The binder covers an exposed β-strand of its target, a thioesterase from Clostridia, along with the helices and loops on either side. It is a 67-residue minibinder that pairs its third strand with the target's strand and lays a helix alongside. All structures and outcomes here are computed predictions, plausible but untested by experiment.

Target sequence: MENVKVGLKAKIETVAEPKDSAVNYGSGGVDVYSTPAMVGLMESAAKKAVDTFLPDGYTTVGIKLDIKHLAATPIGMKVKAEAELIEVDGRKLTFKVEAYDEAEKIGEGLHERFVIDSEKFLSKLNNKTIK

Starting binder: GRLTIVESPDGTTVTGSYEYDEDEDMPDFTAEKSISVEVSPEALPPEVRRRQLKAAKAFARRFPLLQ

In silico complex, binder last:
């Protein structure tokens, strides 16, 4: 936890693929990169920014997203998400997140993640499926 | 747990929240997860915006149940 400090950052680049189009998250229409895909990429960037600084056996879970989707992106265009850790409050981590296509910023917002013990969390999740 | 999904009156924003049942194994974890997604009305044609909001609503239903 002492290595998890404000200023940690990461970026992830990908190509907007047909599987990530708004059509696949809904029926019909213009074939554009979907809001959920953009948000997922932004979450992934935030997770990547801190992963290697966590103690063994620890990970993060997303607990809050406050995101604006600002512009449409055609399928086939490159997209990039960037995340920066801007606040550490115990196990709660707050990230500034942004997304871009080749032309402009397409998303921005805040994302909160909570540091958890992986084994303990998975044990609790497995108990939820009790018959 | 309880999932609540709300669309803003102007139709630009979907908010979802999920309230966990109380659990001693997560003492510092909030009892609630939340997501708010705004799709800009000024940057997108109405049909595209409507589709993005529909996709965001579907995502909001799944976000509190995923990592």
């Amino acid at each position: 936890m002492e290595n998890v400090k404000v200023g940690l950052k990461a970026k992830i680049e990908t190509v907007a693929e047909p599987k990530d189009s708004a059509v696949n998250y809904g029926s019909g229409g213009v074939d554009v990169y979907s809001t959920p895909a953009m948000v997922g990429l932004m979450e992934s960037a935030a997770k990547k920014a801190v992963d290697t600084f966590l103690p063994d056996g620890y990970t993060t879970v997303g607990i809050k997203l406050d995101i604006k989707h600002l512009a449409a992106t055609p399928i086939g265009m490159k997209v990039k998400a960037e995340a920066e850790l801007i606040e550490v409050d115990g196990r709660k981590l707050t990230f500034k997140v942004e997304a871009y296509d080749e032309a402009e910023k397409i998303g921005e917002g805040l994302h909160e993640r909570f540091v958890i013990d992986s084994e303990k969390f998975l044990s609790k999740l497995n108990n939820k499926t009790i018959k | 747990g309880r999932l609540t999904i709300v669309e803003s009156p102007d139709g630009t924003t979907v908010t979802g929240s999920y309230e966990y049942d109380e659990d001693e194994d997560m003492p510092d974890f909030t009892a609630e997860k939340s997501i708010s997604v705004e799709v800009s009305p000024e940057a997108l044609p109405p049909e595209v915006r409507r589709r993005q909001l529909k996709a965001a609503k579907a995502f909001a239903r799944r976000f509190p149940l995923l990592q």

Each mutant is ranked against the parent, meaning the best design up to that point. Every swap is in the binder.

## Position 56

A56, in the binder's helix, only grazes the target's T35 and P36. How would A56→V change the interaction?

It is predicted to strengthen it, and this mutant becomes the parent. V56 rests against target T35, although binder F29 loses contact with target I63. The larger, branched side chain probably fills space that alanine leaves empty.

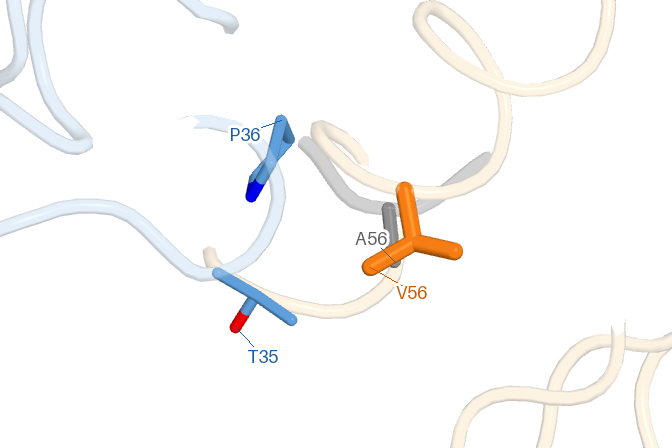
A56→V beside target T35 and P36, with the old side chain gray, the new one orange and the target's residues blue. Here and below, any dashes link polar atoms that lie close in one sampled model; a bond that most other predictions lack is treated as absent in the text.

## Positions 29, 36 and 52

Binder F29 lies against target V61, F114 and I116, and S36 pairs its backbone with target L65 and I67. Q52 touches target S34 and T35, and hydrogen-bonds to the Y33 and T35 backbone and the T35 side chain. Is complex formation favoured or disfavoured by F29→W/S36→F/Q52→E?

Disfavoured, in the model, so the parent stays. W29 trades target I116 for I63 and F121, binder M26 leaves F121, and F36 adds target D66. E52 loses the bond to target Y33, perhaps because glutamate cannot donate a hydrogen bond as glutamine does. No single swap can be assigned the blame.

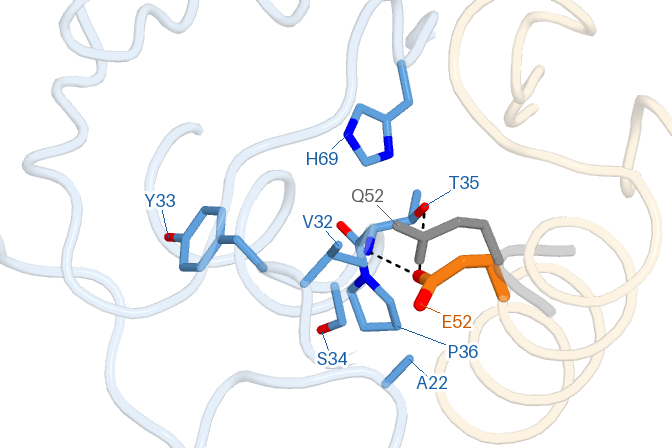
Q52→E among target residues including Y33, S34 and T35.

## Position 44

L44, in the loop before the binder's helix, sits against target A71 and A72. Is L44→F a favourable change for binding?

Yes, the predicted gain is large, and the swap is kept. F44 holds both alanines and also reaches target H69. A broad aromatic ring likely covers this patch more fully than leucine can.

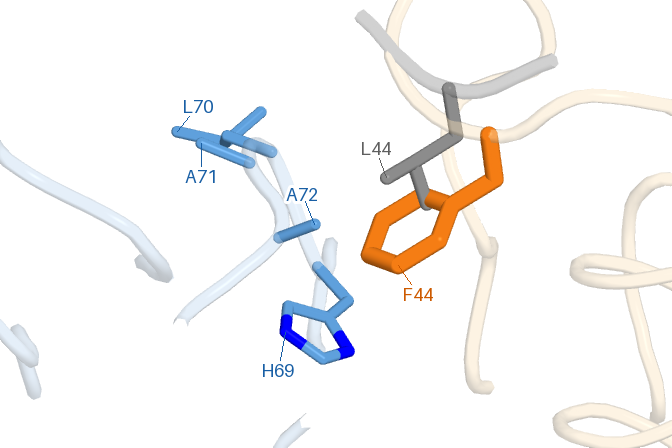
L44→F with target H69, L70, A71 and A72.

## Position 64

P64, at the end of the binder's helix, makes no lasting contact with the target. Is binding stronger or weaker with P64→L?

Stronger, by prediction, and L64 joins the parent. It has no lasting contact either, but its neighbour F63 now meets target E43, G62 and K64. Proline lacks the backbone NH that helices use for hydrogen bonding, so replacing it may let the helix end settle and seat F63 better.

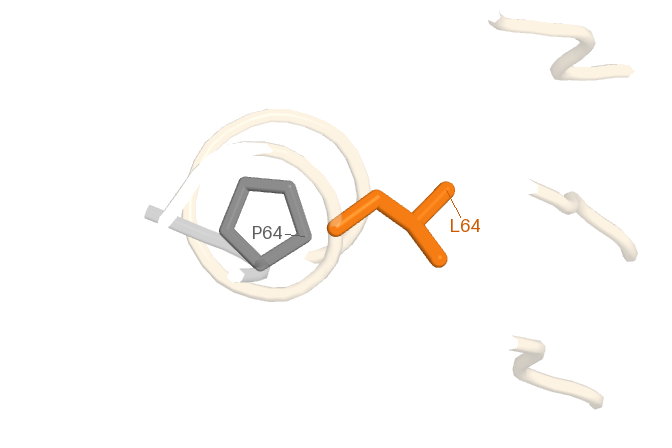
P64→L, with no target residue near enough to draw.

## Position 33

K33, on the binder's pairing strand, hydrogen-bonds to the backbone of target G62 and leans on I63. What would K33→T do to the interaction?

It is expected to weaken it greatly, and the swap is dropped. T33 still touches I63, but the G62 bond is gone. Binder F29, V39 and F59 lose target I63, T35 and L65 respectively, while M26 gains target R91. Threonine is probably too short to stand in for lysine.

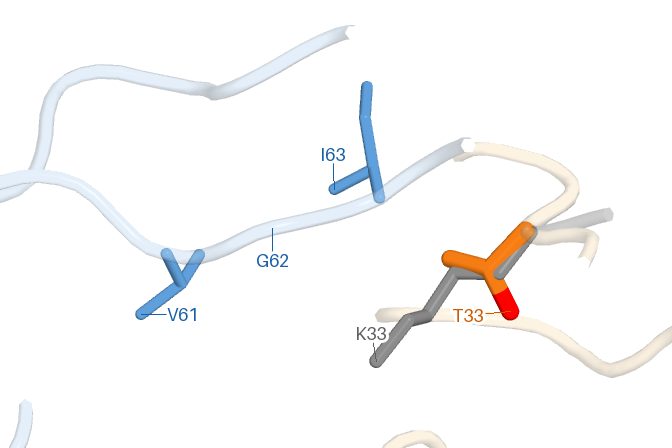
K33→T with target V61, G62 and I63.

## Position 37

V37, on the same strand, lightly brushes target T35, V39 and I67. Does V37→I favour or disfavour the complex?

Neither; modelled binding is about equal, and the parent stands. I37 settles against target V39, while binder F63 loses target E43. The extra methyl group seems to fit without adding much.

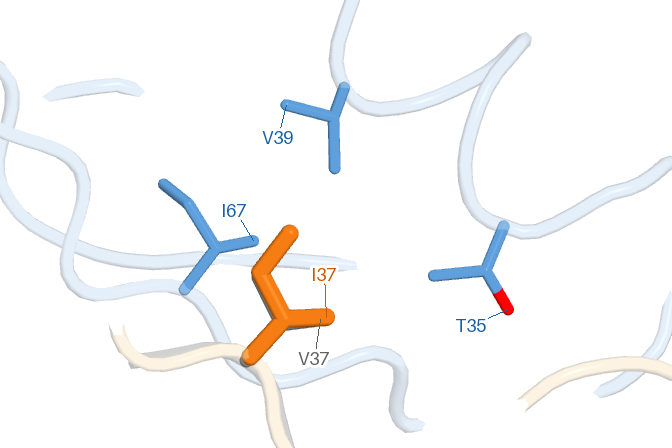
V37→I with target T35, V39 and I67.

## Position 66

L66, in the binder's tail, has no consistent partner on the target. Would L66→N be favourable?

It is computed to be neutral and is not kept. N66 also stays free of the target, though binder V48 picks up target V23. With so little to touch, a polar side chain apparently serves as well as a greasy one.

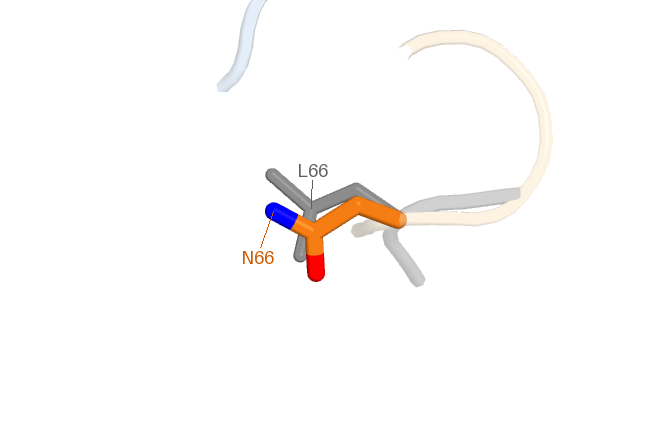
L66→N, with no target residue within drawing range.

## Position 25

D25, in a binder loop, rests on target K124. Which word fits the D25→L mutant's binding, stronger or weaker?

Neither, as the prediction hardly moves, and the parent is unchanged. L25 touches target K124 and L125. The added nonpolar contact may simply offset the loss of a negative charge near lysine.

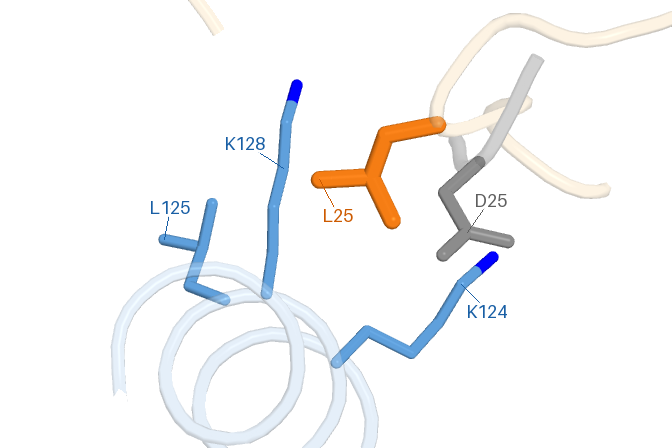
D25→L with target K124, L125 and K128.

## Position 34

Binder S34 forms backbone hydrogen bonds with target I63 and L65. How would S34→G alter the interaction?

In the model it makes little difference, so serine stays. G34 forms the same bonds, which need no side chain, and that is probably why even glycine is tolerated.

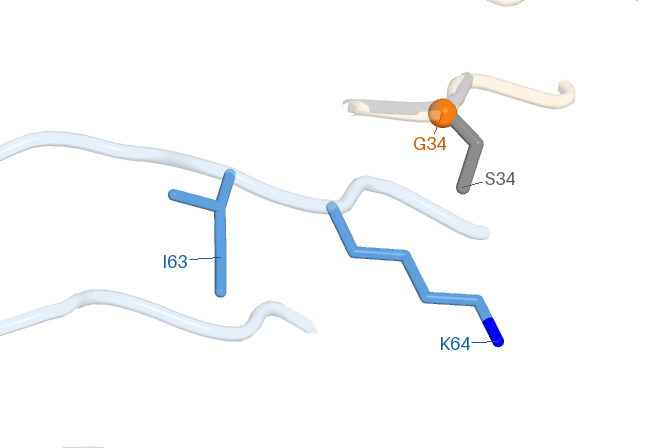
Binder S34→G with target I63 and K64.

## Position 51

R51, in the binder's helix, skims target A22, V23 and N24. Is complex formation helped or hindered by R51→L?

Neither, by prediction, and the parent is retained. L51 lies against target V23, and binder M26 gains a backbone hydrogen bond to target K124. Position 51 seems too peripheral for the change to matter much.

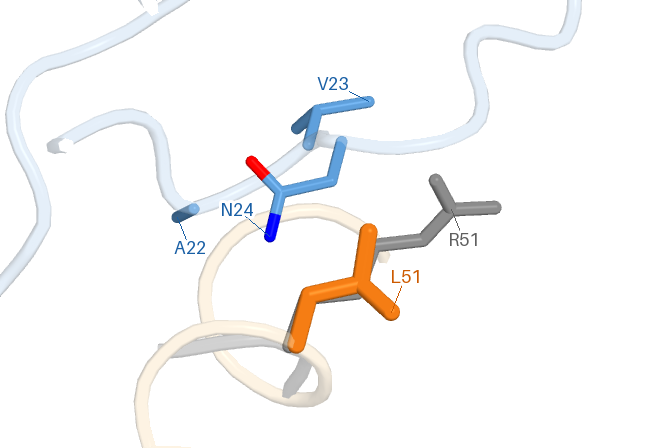
R51→L with target A22, V23 and N24.

## Positions 35, 44 and 67

Binder I35 contacts target L65, F44 covers target H69, A71 and A72, and Q67 touches target F121. Is I35→F/F44→R/Q67→N a favourable set of swaps?

No, it is predicted to be unfavourable and is set aside. F35 keeps L65, R44 exchanges the ring's packing for a hydrogen bond to the A71 backbone, and N67 comes away from the target. Binder K33 also loses its bond to target G62, while V37 gains target V39. Losing the ring and the K33 bond plausibly hurts, but the swaps are not tested separately.

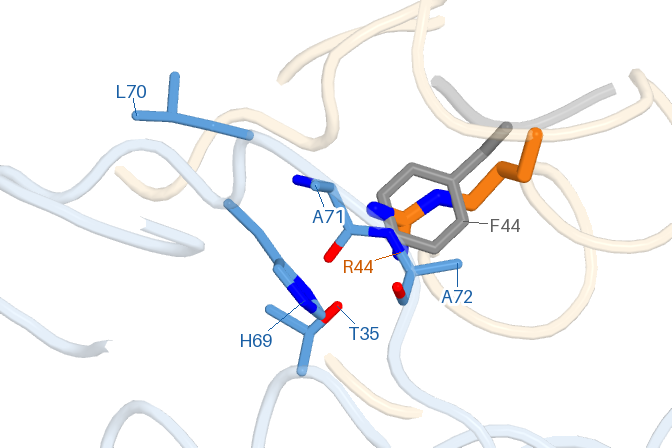
F44→R with target T35 and H69 through A72.

## Position 34 again

Binder S34 meets target I63 and L65 through its backbone. Does S34→Y make binding stronger or weaker?

Neither; computed binding is much the same, and the swap is not adopted. Y34 keeps the backbone bonds and adds contact with target K64. Since glycine, serine and tyrosine fare alike, the backbone appears to do the work here.

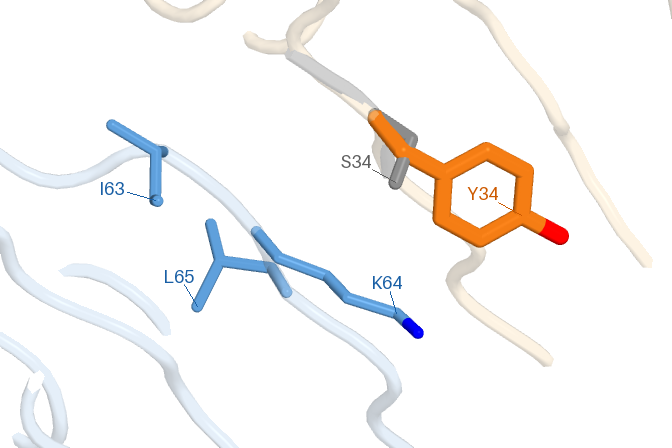
Binder S34→Y with target I63, K64 and L65.

## Position 29

In the current parent, loop residue F29 lies on target I63 and F114. How would F29→V affect the interaction?

It is expected to leave it about the same, and F29 remains. V29 only grazes target V61, I63, F114 and I116, but binder T30 now touches I63. That neighbour may make up for some of the lost packing.

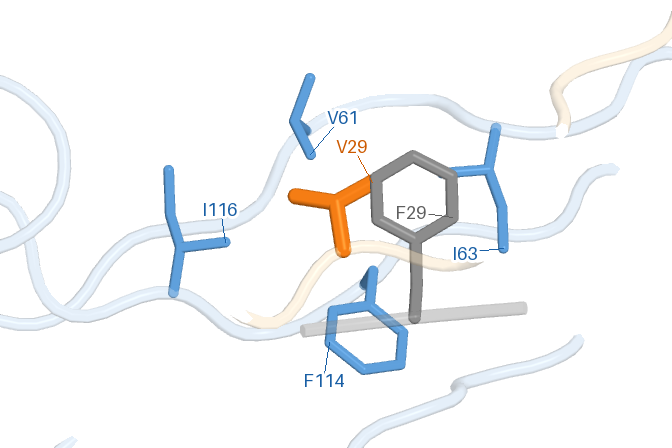
F29→V with target V61, I63, F114 and I116.

## Position 33 again

Binder K33 bonds to the target's G62 backbone and lies along I63. Is the complex favoured or disfavoured by K33→F?

Strongly disfavoured, in the prediction, so lysine stays. F33 touches I63 but cannot make the G62 bond. Binder F29, V39 and F63 lose target I63, T35 and E43 respectively, while M26 and V48 gain target K120 and V23. A small polar residue and a large aromatic one both fare badly, which points to lysine's long-reaching hydrogen bond as the important feature.

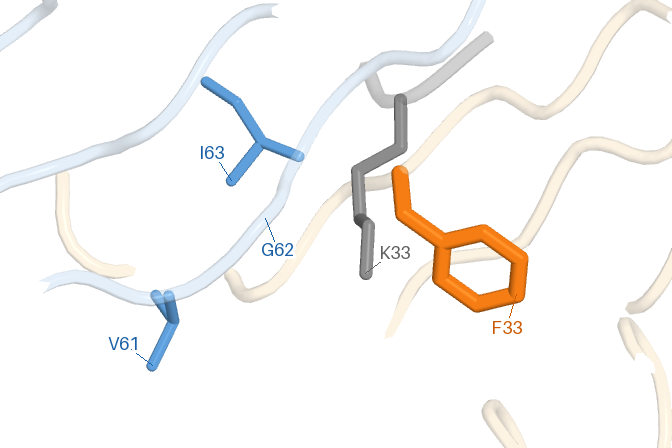
K33→F with target V61, G62 and I63.

## Positions 25, 36 and 51

Binder D25 touches target K124, S36 pairs with target L65 and I67, and R51 skims target A22 through N24. Does D25→Y/S36→V/R51→F count as favourable?

It is modelled as neutral, and none of it carries forward. V36 keeps the strand pairing and adds target D66, while neither Y25 nor F51 holds a contact. The new rings probably contribute little because they find no surface to lie on.

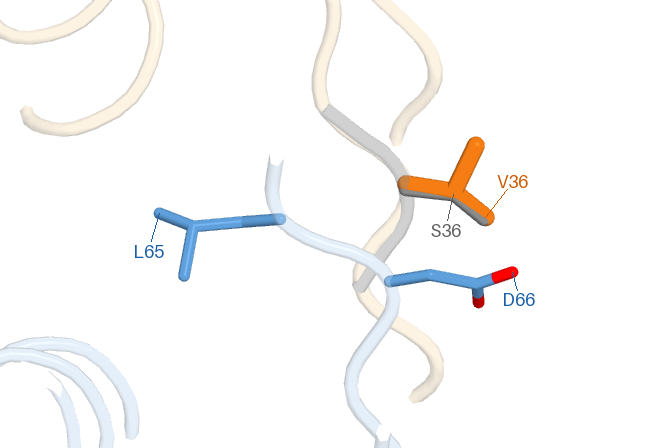
S36→V with target L65 and D66.

## Positions 25, 30 and 66

Binder D25 rests on target K124, while T30 and L66 have no lasting contacts. Is binding stronger or weaker with D25→L/T30→P/L66→N?

Stronger, by prediction, and all three swaps enter the parent. P30 sits against target I63 and F114, whereas L25 only brushes target K124, and N66 target F121 and L125. Binder M26 gains target K120 and F121, and the backbone of binder P27 bonds to target R91.

Proline may stiffen the loop in a shape that fits the target. The other two swaps are each neutral alone, but T30→P is never tested alone, so the gain belongs to the combination.

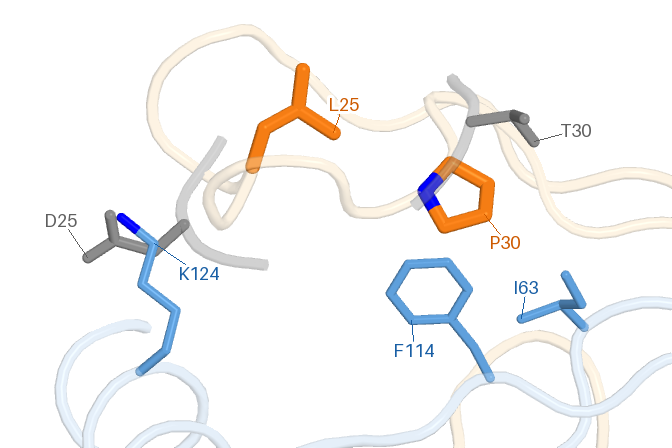
T30→P and D25→L with target I63, F114 and K124.

## Positions 23, 28 and 38

Binder D23 has a backbone hydrogen bond to target K124, and D28 forms a salt bridge with target R91. E38 pairs with target I67 and H69 and touches K68. How would D23→K/D28→E/E38→D change the interaction?

The prediction is essentially unchanged, and the parent stays. Each new residue keeps its predecessor's contacts, likely because positions 28 and 38 remain acidic and the hydrogen bonds at 23 and 38 use the backbone.

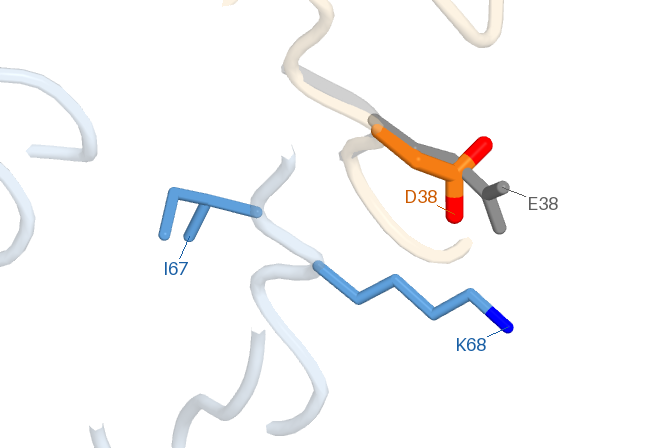
E38→D with target I67 and K68.

## Which design ranks highest?

The design carrying D25→L/T30→P/L44→F/A56→V/P64→L/L66→N ranks far above the start, and its interface is predicted with confidence.

Its sequence: GRLTIVESPDGTTVTGSYEYDEDELMPDFPAEKSISVEVSPEAFPPEVRRRQLKAVKAFARRFLLNQ

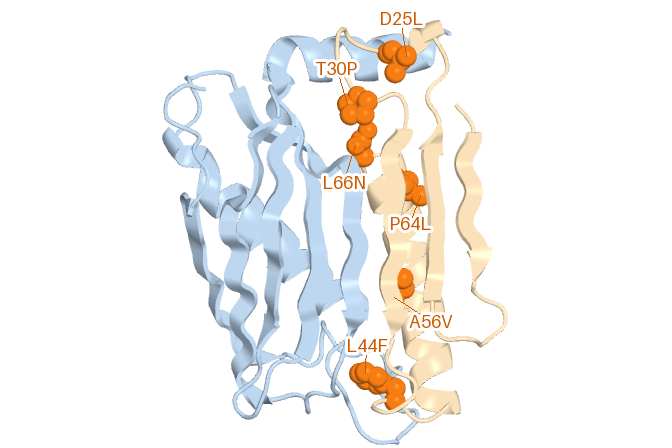
The whole complex, with the target pale blue, the binder pale orange and the side chains that differ from the start as orange spheres.

## What does this target want from a binder?

The predictions favour a strand that pairs with target I63 through H69, using the backbone at binder positions 34, 36, 38 and 40. Side chains seem fairly free to vary at 34, but position 33 calls for lysine, which reaches the target's G62 backbone.

Around that strand they favour nonpolar packing: phenylalanine at 44 over target H69, A71 and A72, valine at 56 against target T35 and P36, and leucine rather than proline at 64, beside the contacts made by binder F59 and F63. In the best design, the binder loop holding M26, F29 and P30 covers the patch around target F114 and F121, and an acidic residue at 28 meets target R91.

The clearest thing to avoid is replacing K33. Glutamate at 52 and arginine at 44 are also suspect, though each appears only alongside other swaps. Adding hydrophobic side chains at 25, 34 or 51 brings no predicted gain by itself.